# Mutating a minibinder against a Flavobacteriaceae lipocalin

A tryptophan, set on a strand among other aromatic side chains, marked the binding site on the target, a lipocalin family protein from Flavobacteriaceae. The binder was an 80-residue miniprotein. All structures and changes in binding described here were computed, and none was checked by measurement.

Target sequence: MKYYRIILLSFIVIFSSCSNKTENEESNSNLIGNWRFVSETYDGEVLESSECEGEQRISFKNDSTYISTWRPGIPNPPETPPCELEQFSGLFNNNEMKISFFLENDTDFTNPTQTVTILTLSESSLIYQTTRRRSFEDDESTISILTWTKIE

Starting binder: MKIINFGASERDVELAEKVAEKLYEELYGKSDTARIKLVVTKDAAYIYDGSGIPPSVFKVPVEELEKLANSKKLDIRPIR

Structure prediction before any mutation:
Amino acid sequence: MKYYRIILLSFIVIFSSCSNKTENEESNSNLIGNWRFVSETYDGEVLESSECEGEQRISFKNDSTYISTWRPGIPNPPETPPCELEQFSGLFNNNEMKISFFLENDTDFTNPTQTVTILTLSESSLIYQTTRRRSFEDDESTISILTWTKIE
Amino acid sequence: MKIINFGASERDVELAEKVAEKLYEELYGKSDTARIKLVVTKDAAYIYDGSGIPPSVFKVPVEELEKLANSKKLDIRPIR
């Protein structure tokens, strides 16, 4: 009689595996849309902006594609062509508080070119953090914080 | 890679292209430079990385190009 009660308690402990999976994946609707770049801090210092900086955009689409527009206004050379916009496209996914970016041909989402951590995501604001190795020898990293405002 | 020369020597353009290729490989582990725009003036090379979000710009003074082109690593800070 006493042994069965102890053994029962032991079995309950064995089955105490918790599922901590969060099923929050591609459904952050606030991310979808058009964003205007506002600023970047690089290791705590705000980087200078160009006269044409307000033309920088990123659009996240429902089909897991993104389109980014180059910053207009090259410090040197001249303004001819003037603040010329260049567009690039690729793939992304959003999983919880991370966004990963991929080249267009990475249809299996295996080799991200960049993964960023979302610090703020609302109807009007996107702030994310990214890190980058500064040097392979020193294992030193830089931290950039980018601020975006929604325009659509 | 799209290359625009604004008064740089042919040698400096060639060095800048090599630096841009090495930079892209360090950032992404690949040598596909289709998303790079390179602008070279008599004073500096400007390397546009269209794979970044937002795209990054790296400025390399022309006097640093040979050193960086022959370096095992590139430690270049973006200007924007």

In the starting model, the binder's I53–P55 loop lay against the target's strands, with P55 on that tryptophan, W70. Each trial altered the current lead, initially the starting binder, and only a variant that outranked it took its place.

## 1. Positions 58 and 80

The first trial combined F to G at position 58 with R to L at position 80. The binder's strand residue F58 had grazed target R132, while its terminal R80 had lain against target F37, E40 and L47, forming salt bridges with E40 and E53.

The variant was predicted to bind worse and had no reliable pose. Lost charge pairing or a loosened strand could have been responsible.

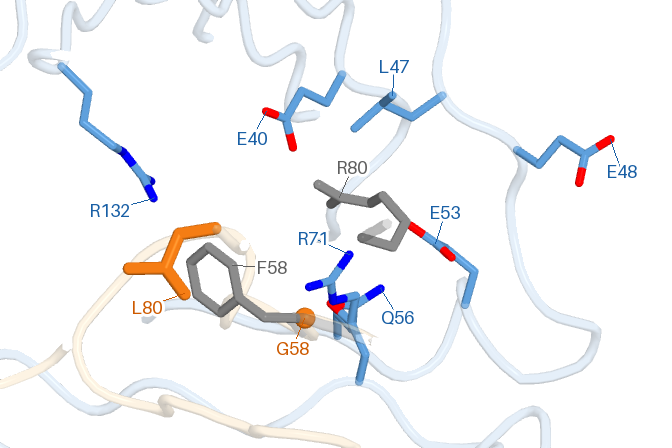
R to L at 80 and F to G at 58, overlaid on the earlier pose near target E40, L47, E53 and R132, with old side chains gray, new ones orange and target residues blue. Only one of the repeated predictions is pictured each time, with dashes for its possible hydrogen bonds; the discussion ignores those that don't recur across predictions.

## 2. Position 24

The mutation was Y to L at position 24, in the binder's first helix, where the tyrosine had only brushed target L103.

The score was essentially unchanged, and the lead stayed. Leucine made no lasting target contact. Binder R35 lost its hydrogen bond to target Y66, while binder R80 gained hydrogen bonding to target S50. The tyrosine seemed to contribute little.

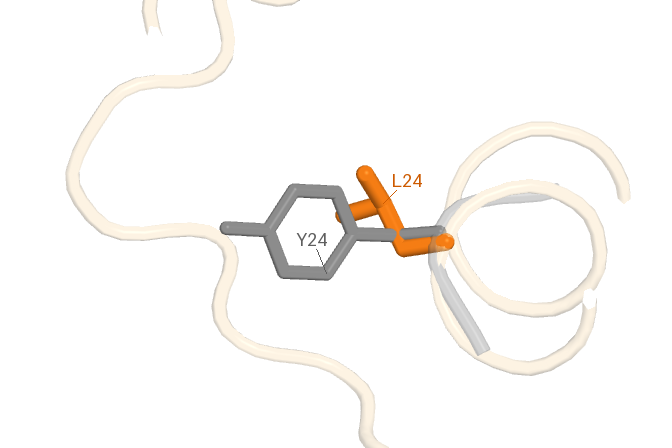
Y to L at 24, with the old binder overlaid on the new pose and no target residue near enough to draw.

## 3. Position 48

Next came Y to W at position 48, on the binder's third strand. The tyrosine had rested on target W70 and I74.

This variant was a better predicted binder and became the current lead. Tryptophan kept those partners and added target P72, E86 and F88. The pose shifted, bringing binder K37 and V39 onto target I74. The larger ring probably covered this mostly nonpolar patch more fully.

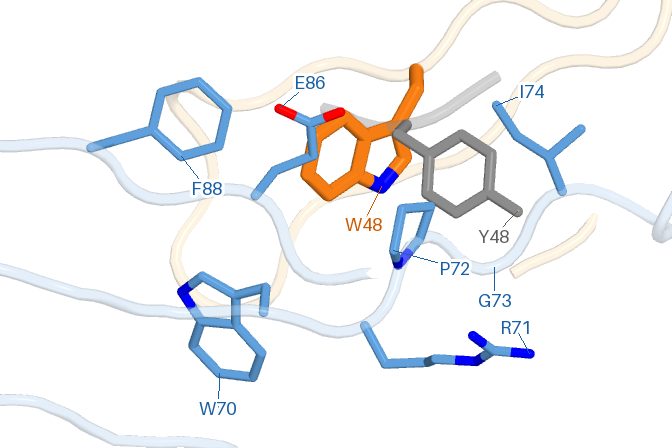
Y to W at 48, with target W70, P72, I74, E86 and F88.

## 4. Positions 54 and 74

Two binder loops changed, through P to M at position 54 and L to I at position 74. P54 had sat against target W70, R132 and L146, and L74 had just reached target F136.

The pair was inferior by the score, with no dependable pose. Replacing a rigid proline with flexible methionine may have unsettled the central loop, although neither mutation was tested alone.

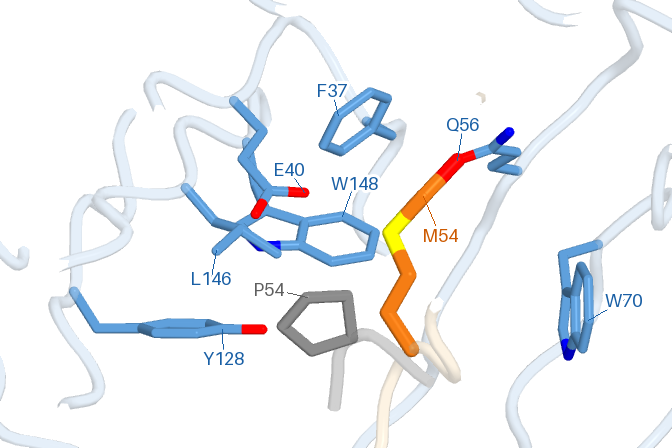
P to M at 54, with target F37, W70, Y128, L146 and W148.

## 5. Position 58

This trial made F to A at position 58. In the current lead, the phenylalanine leaned on F136 in a target loop.

Predicted binding worsened, and the model could not place the binder with confidence. A methyl group presumably could not replace the ring, either against the target or within the binder's own fold.

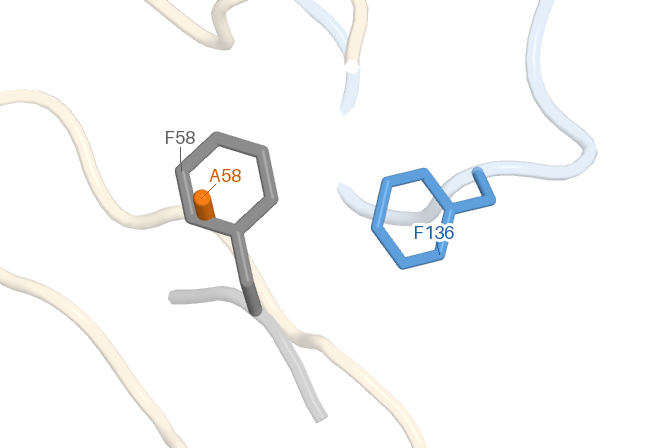
F to A at 58, beside target F136.

## 6. Position 55

The mutation was P to S at position 55. The loop proline had covered part of target W70 and made a backbone hydrogen bond to target R132.

The result was a poorer predicted binder. Serine scarcely reached W70, and binder L23, E26 and L27 came away from target F136. Proline likely supplied both a nonpolar face for the tryptophan and a constraint on the loop's shape.

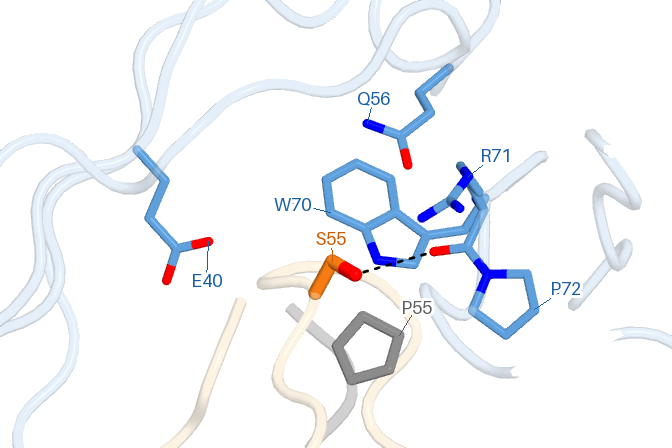
P to S at 55, with target W70, R71 and P72.

## 7. Position 58

Here the change was F to P at position 58, replacing the ring that lay on target F136.

The variant was predicted to bind far worse, and its pose was uncertain. Like glycine and alanine, proline removed the aromatic group. It also lacks a backbone NH and fits strands poorly, which may explain the larger penalty.

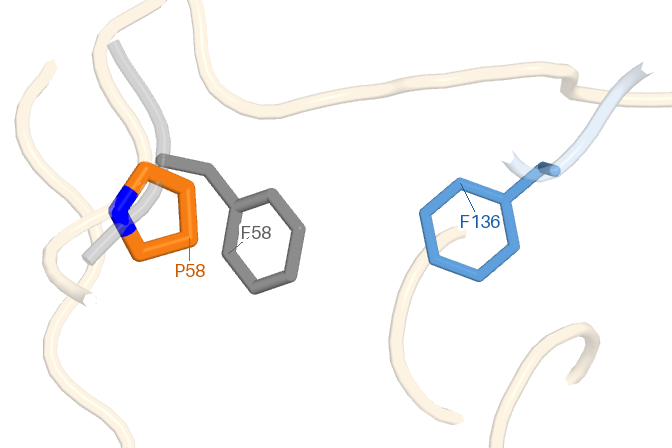
F to P at 58, overlaid on the earlier pose beside target F136.

## 8. Position 2

On the binder's first strand, K to F at position 2 replaced a lysine that had formed a salt bridge with target E86.

By the score, the variant was inferior. Phenylalanine found no stable partner, although binder R80 regained a salt bridge to target E40. An uncharged ring was probably a poor match for this acidic neighbourhood.

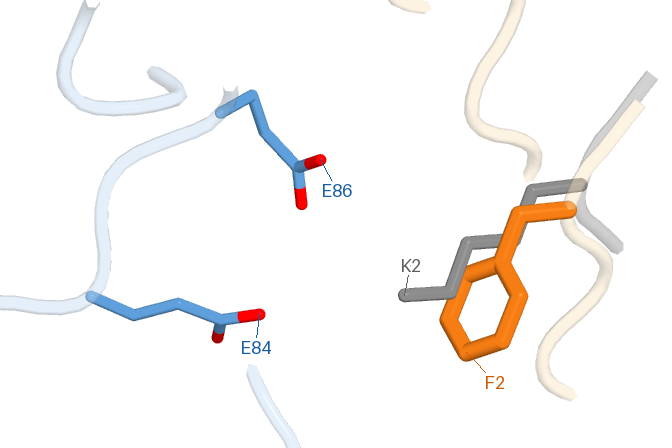
K to F at 2, near target E84 and E86.

## 9. Position 51

The trial made S to D at position 51, a binder loop residue that had nestled against target T113.

It was predicted to bind worse. Aspartate held no consistent contact, and the binder shifted, separating its K2 from target E86 and its L23 and E26 from target F136. A carboxylate is costly to strip of water, and it apparently found no partner to compensate.

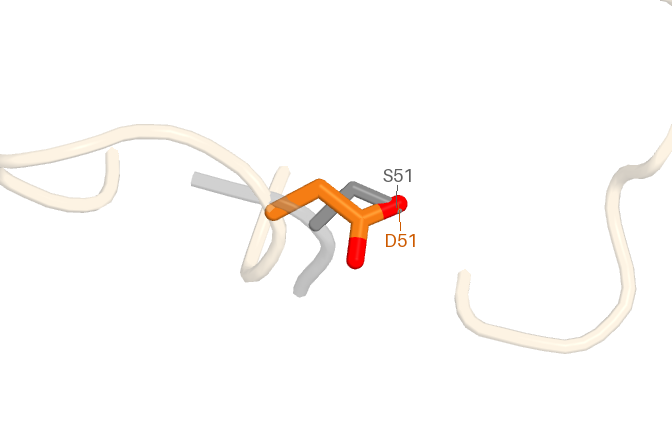
S to D at 51, with the old binder overlaid on the new pose and no target residue within drawing range.

## 10. Position 26

In the binder's first helix, E to G at position 26 removed a side chain that had lain on target F136.

Predicted binding stayed about level, so the lead was retained. Glycine only skimmed target R133 and F136. In a shifted pose, binder K22 met F136 as binder L23 and L27 left it, suggesting that this edge could trade one contact for another.

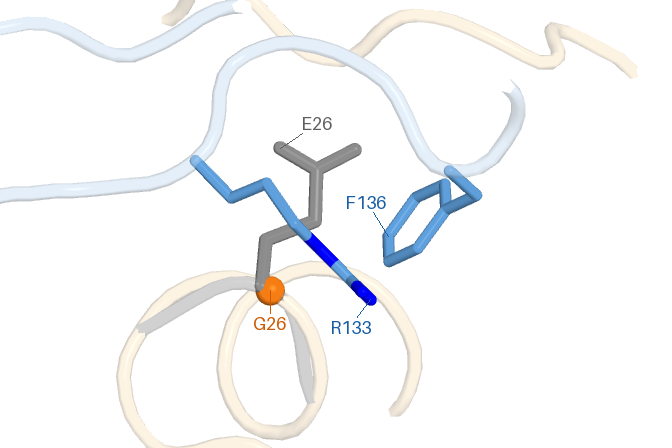
E to G at 26, with the old binder overlaid on the new pose near target R133 and F136.

## 11. Position 55

The mutation was P to V at position 55, where proline lay on target W70 and its backbone bonded to target R132.

Valine gave a poorer predicted binder with no trustworthy pose. Since valine is also small and nonpolar, proline's ring shape and backbone restraint probably mattered beyond hydrophobicity alone.

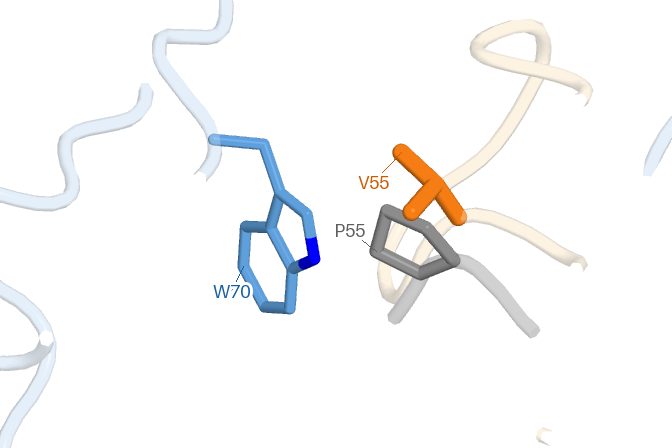
P to V at 55, beside target W70.

## 12. Position 30

This trial made K to L at position 30, in a binder loop. The lysine had made no persistent contact with the target.

The variant was superior by the score and became the current lead, carrying W48 with it. The leucine settled against target L103, plausibly adding a small hydrophobic contact at the rim of the site.

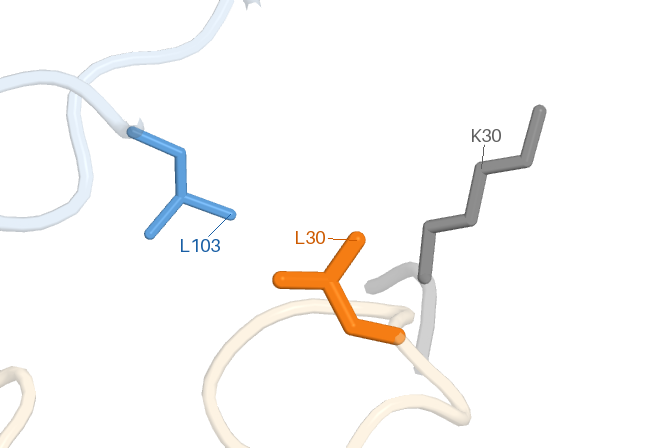
K to L at 30, beside target L103.

## 13. Position 46

On the binder's third strand, Y to R at position 46 replaced a ring that had rested on target I74 and P75.

This was a much poorer predicted binder. Arginine hardly reached either residue, and the pose moved, pulling binder L30 off target L103. That nonpolar stretch of target loop likely suited a flat ring far more than a flexible, charged chain.

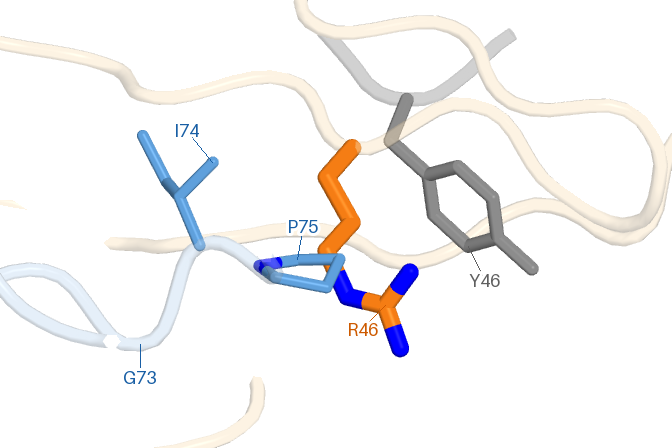
Y to R at 46, with target G73, I74 and P75.

## 14. Positions 23 and 55

L to M at position 23 was paired with P to A at position 55. The binder's helical L23 had contacted target F136, while P55 had engaged target W70 and R132.

Together they were predicted to bind worse. Methionine only grazed F136. Alanine still lay on W70, but the backbone bond to R132 disappeared and the pose shifted. This fitted a need for proline, though methionine may have contributed.

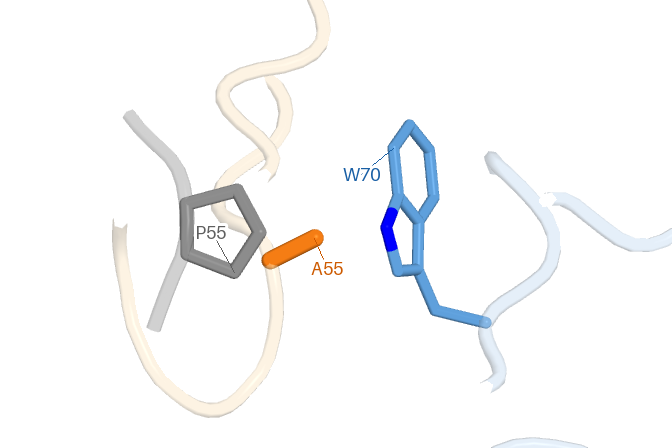
P to A at 55, beside target W70.

## 15. Positions 26 and 55

This trial joined E to W at position 26 with P to Q at position 55. The glutamate had touched target F136, and the proline target W70 and R132.

The combination was inferior by the score. Tryptophan spread across target R134, S135 and F136, and glutamine reached target W70 and F88, but the R132 bond was lost as the binder moved. Given the earlier results, losing proline was the likelier cause, though this remained unproven.

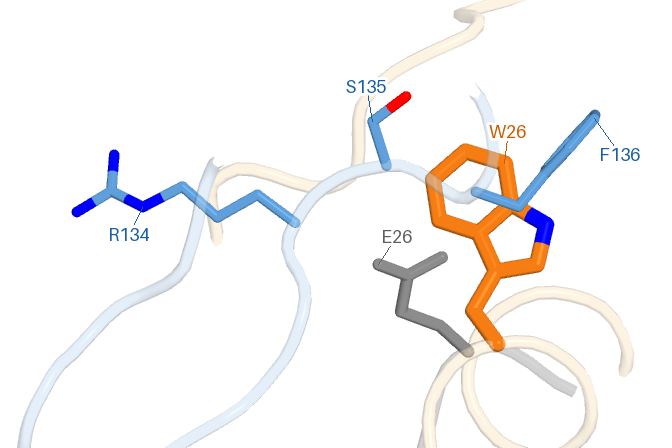
E to W at 26, with the old binder overlaid on the new pose near target R134, S135 and F136.

## 16. Positions 6 and 48

The mutations were F to Y at position 6 and W to Y at position 48. The binder's loop residue F6 had lain on target P77, while W48 had spanned target W70, P72, I74, E86 and F88.

The variant was predicted to bind worse. Y6 stayed on P77, but Y48 kept only W70 and P72, in a shifted pose. Together with trial 3, this pointed to the smaller ring at 48 as the probable cause.

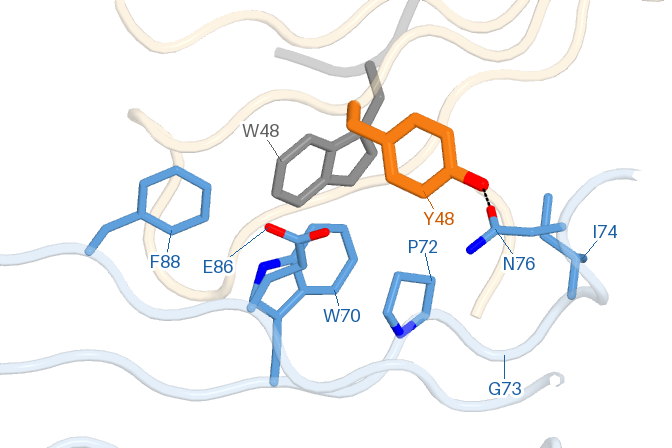
W to Y at 48, with target W70, P72, I74, E86 and F88.

## 17. Positions 50 and 56

G to K at position 50 came with S to Q at position 56, on either side of the binder's central loop. G50 had brushed target F88, and S56 had hydrogen-bonded to target R132.

This variant was predicted to bind far better and became the current lead. K50 lay on F88 and formed a salt bridge with target E86, which binder K2 released. Q56 rested against target R133 and hydrogen-bonded to its backbone. Binder Y28 also bonded to R133, while binder L30 left target L103. Both longer side chains seemed to reach suitable partners, but their separate contributions were unknown.

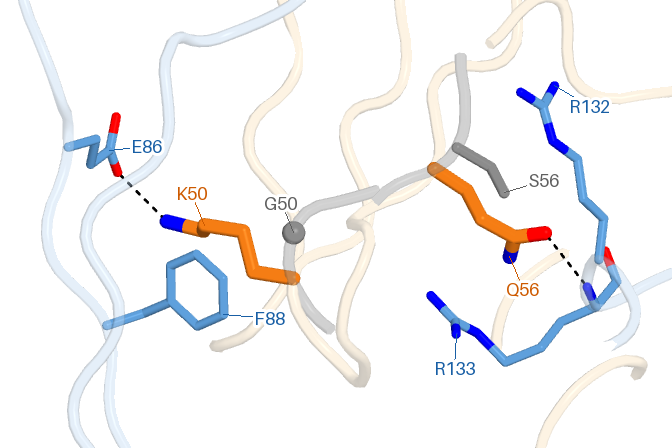
G to K at 50 and S to Q at 56, with target E86, F88, R132 and R133.

## 18. Positions 28 and 80

The trial combined Y to F at position 28 with R to Q at position 80. The binder's helical Y28 had lain on target T113 and R133, hydrogen-bonding to the latter, and R80 had rested on target L47.

The pair was markedly inferior by the score. F28 kept only T113, and Q80 just skimmed target R132. Binder D49, P54 and Q56 also lost interactions with R133. The tyrosine hydroxyl may have organized this network, though the change at 80 could have shared the blame.

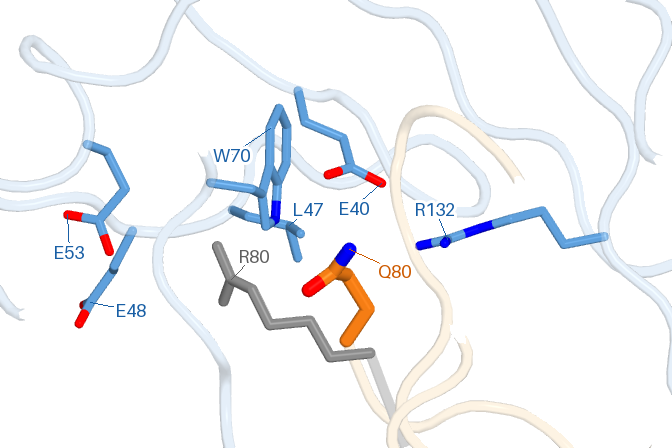
R to Q at 80, with target E40, L47, E53 and R132.

## 19. Position 50

The mutation was K to Y at position 50, whose lysine had paired with target E86 and lain along target F88.

Tyrosine made a poorer predicted binder. It contacted target W70, E86 and F88 but could not form the salt bridge. The pose shifted, returning binder K2 to E86 and breaking binder Y28's bond to target R133. A flexible, positive side chain apparently suited this spot more than a bulky ring.

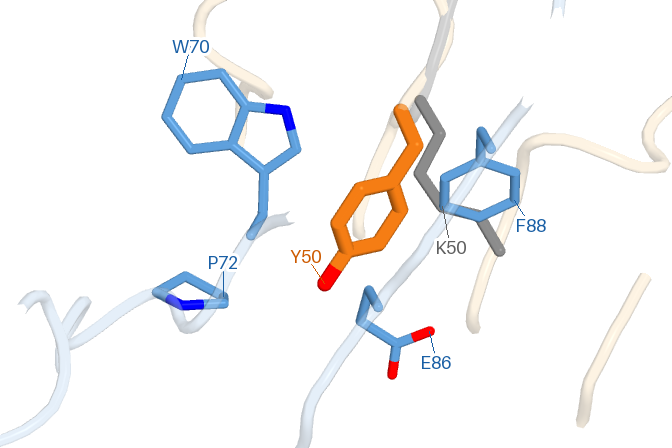
K to Y at 50, with target W70, P72, E86 and F88.

## The best design

The trial 17 variant was best overall, predicted to bind far better than the start, with a confidently modelled interface. It carried K to L at position 30, Y to W at position 48, G to K at position 50 and S to Q at position 56.

Final binder: MKIINFGASERDVELAEKVAEKLYEELYGLSDTARIKLVVTKDAAYIWDKSGIPPQVFKVPVEELEKLANSKKLDIRPIR

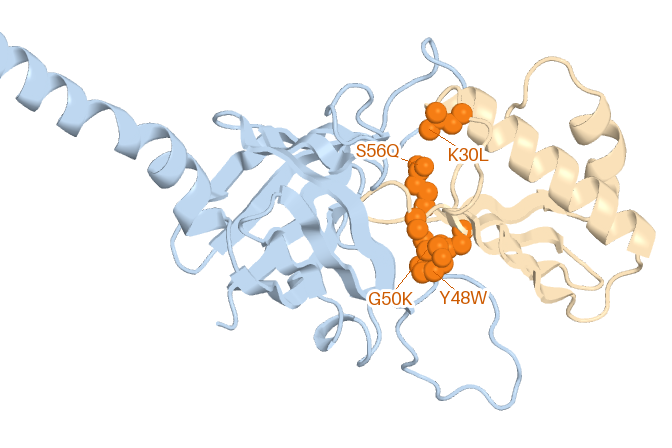
The final complex, with the target pale blue, the binder pale orange and side chains that differ from the start as orange spheres.

## What this target wanted

The predictions favored a nonpolar core around target W70. Binder I53, never mutated, sat among target I58, Y66, W70, F88, F101 and W148. Beside it, proline was preferred at binder position 55 and, less certainly, at 54. Aromatic rings suited the target's P72–P75 loop, with tryptophan at binder position 48 and tyrosine at 46.

Around that core, the predictions favored matched polar partners: lysine at binder position 50 for target E86, and binder Y28, D49 and Q56 for target R133, although these last residues were not tested singly. Leucine at 30 helped when introduced, but its contact did not persist. Binder positions 24 and 26 tolerated smaller residues.

The predictions argued against replacing binder P55 or F58, placing arginine at 46 or aspartate at 51, and exchanging the lysines at 2 or 50 for aromatic rings. Extra contacts did not rescue variants that gave up the central loop's proline or the charge at 50.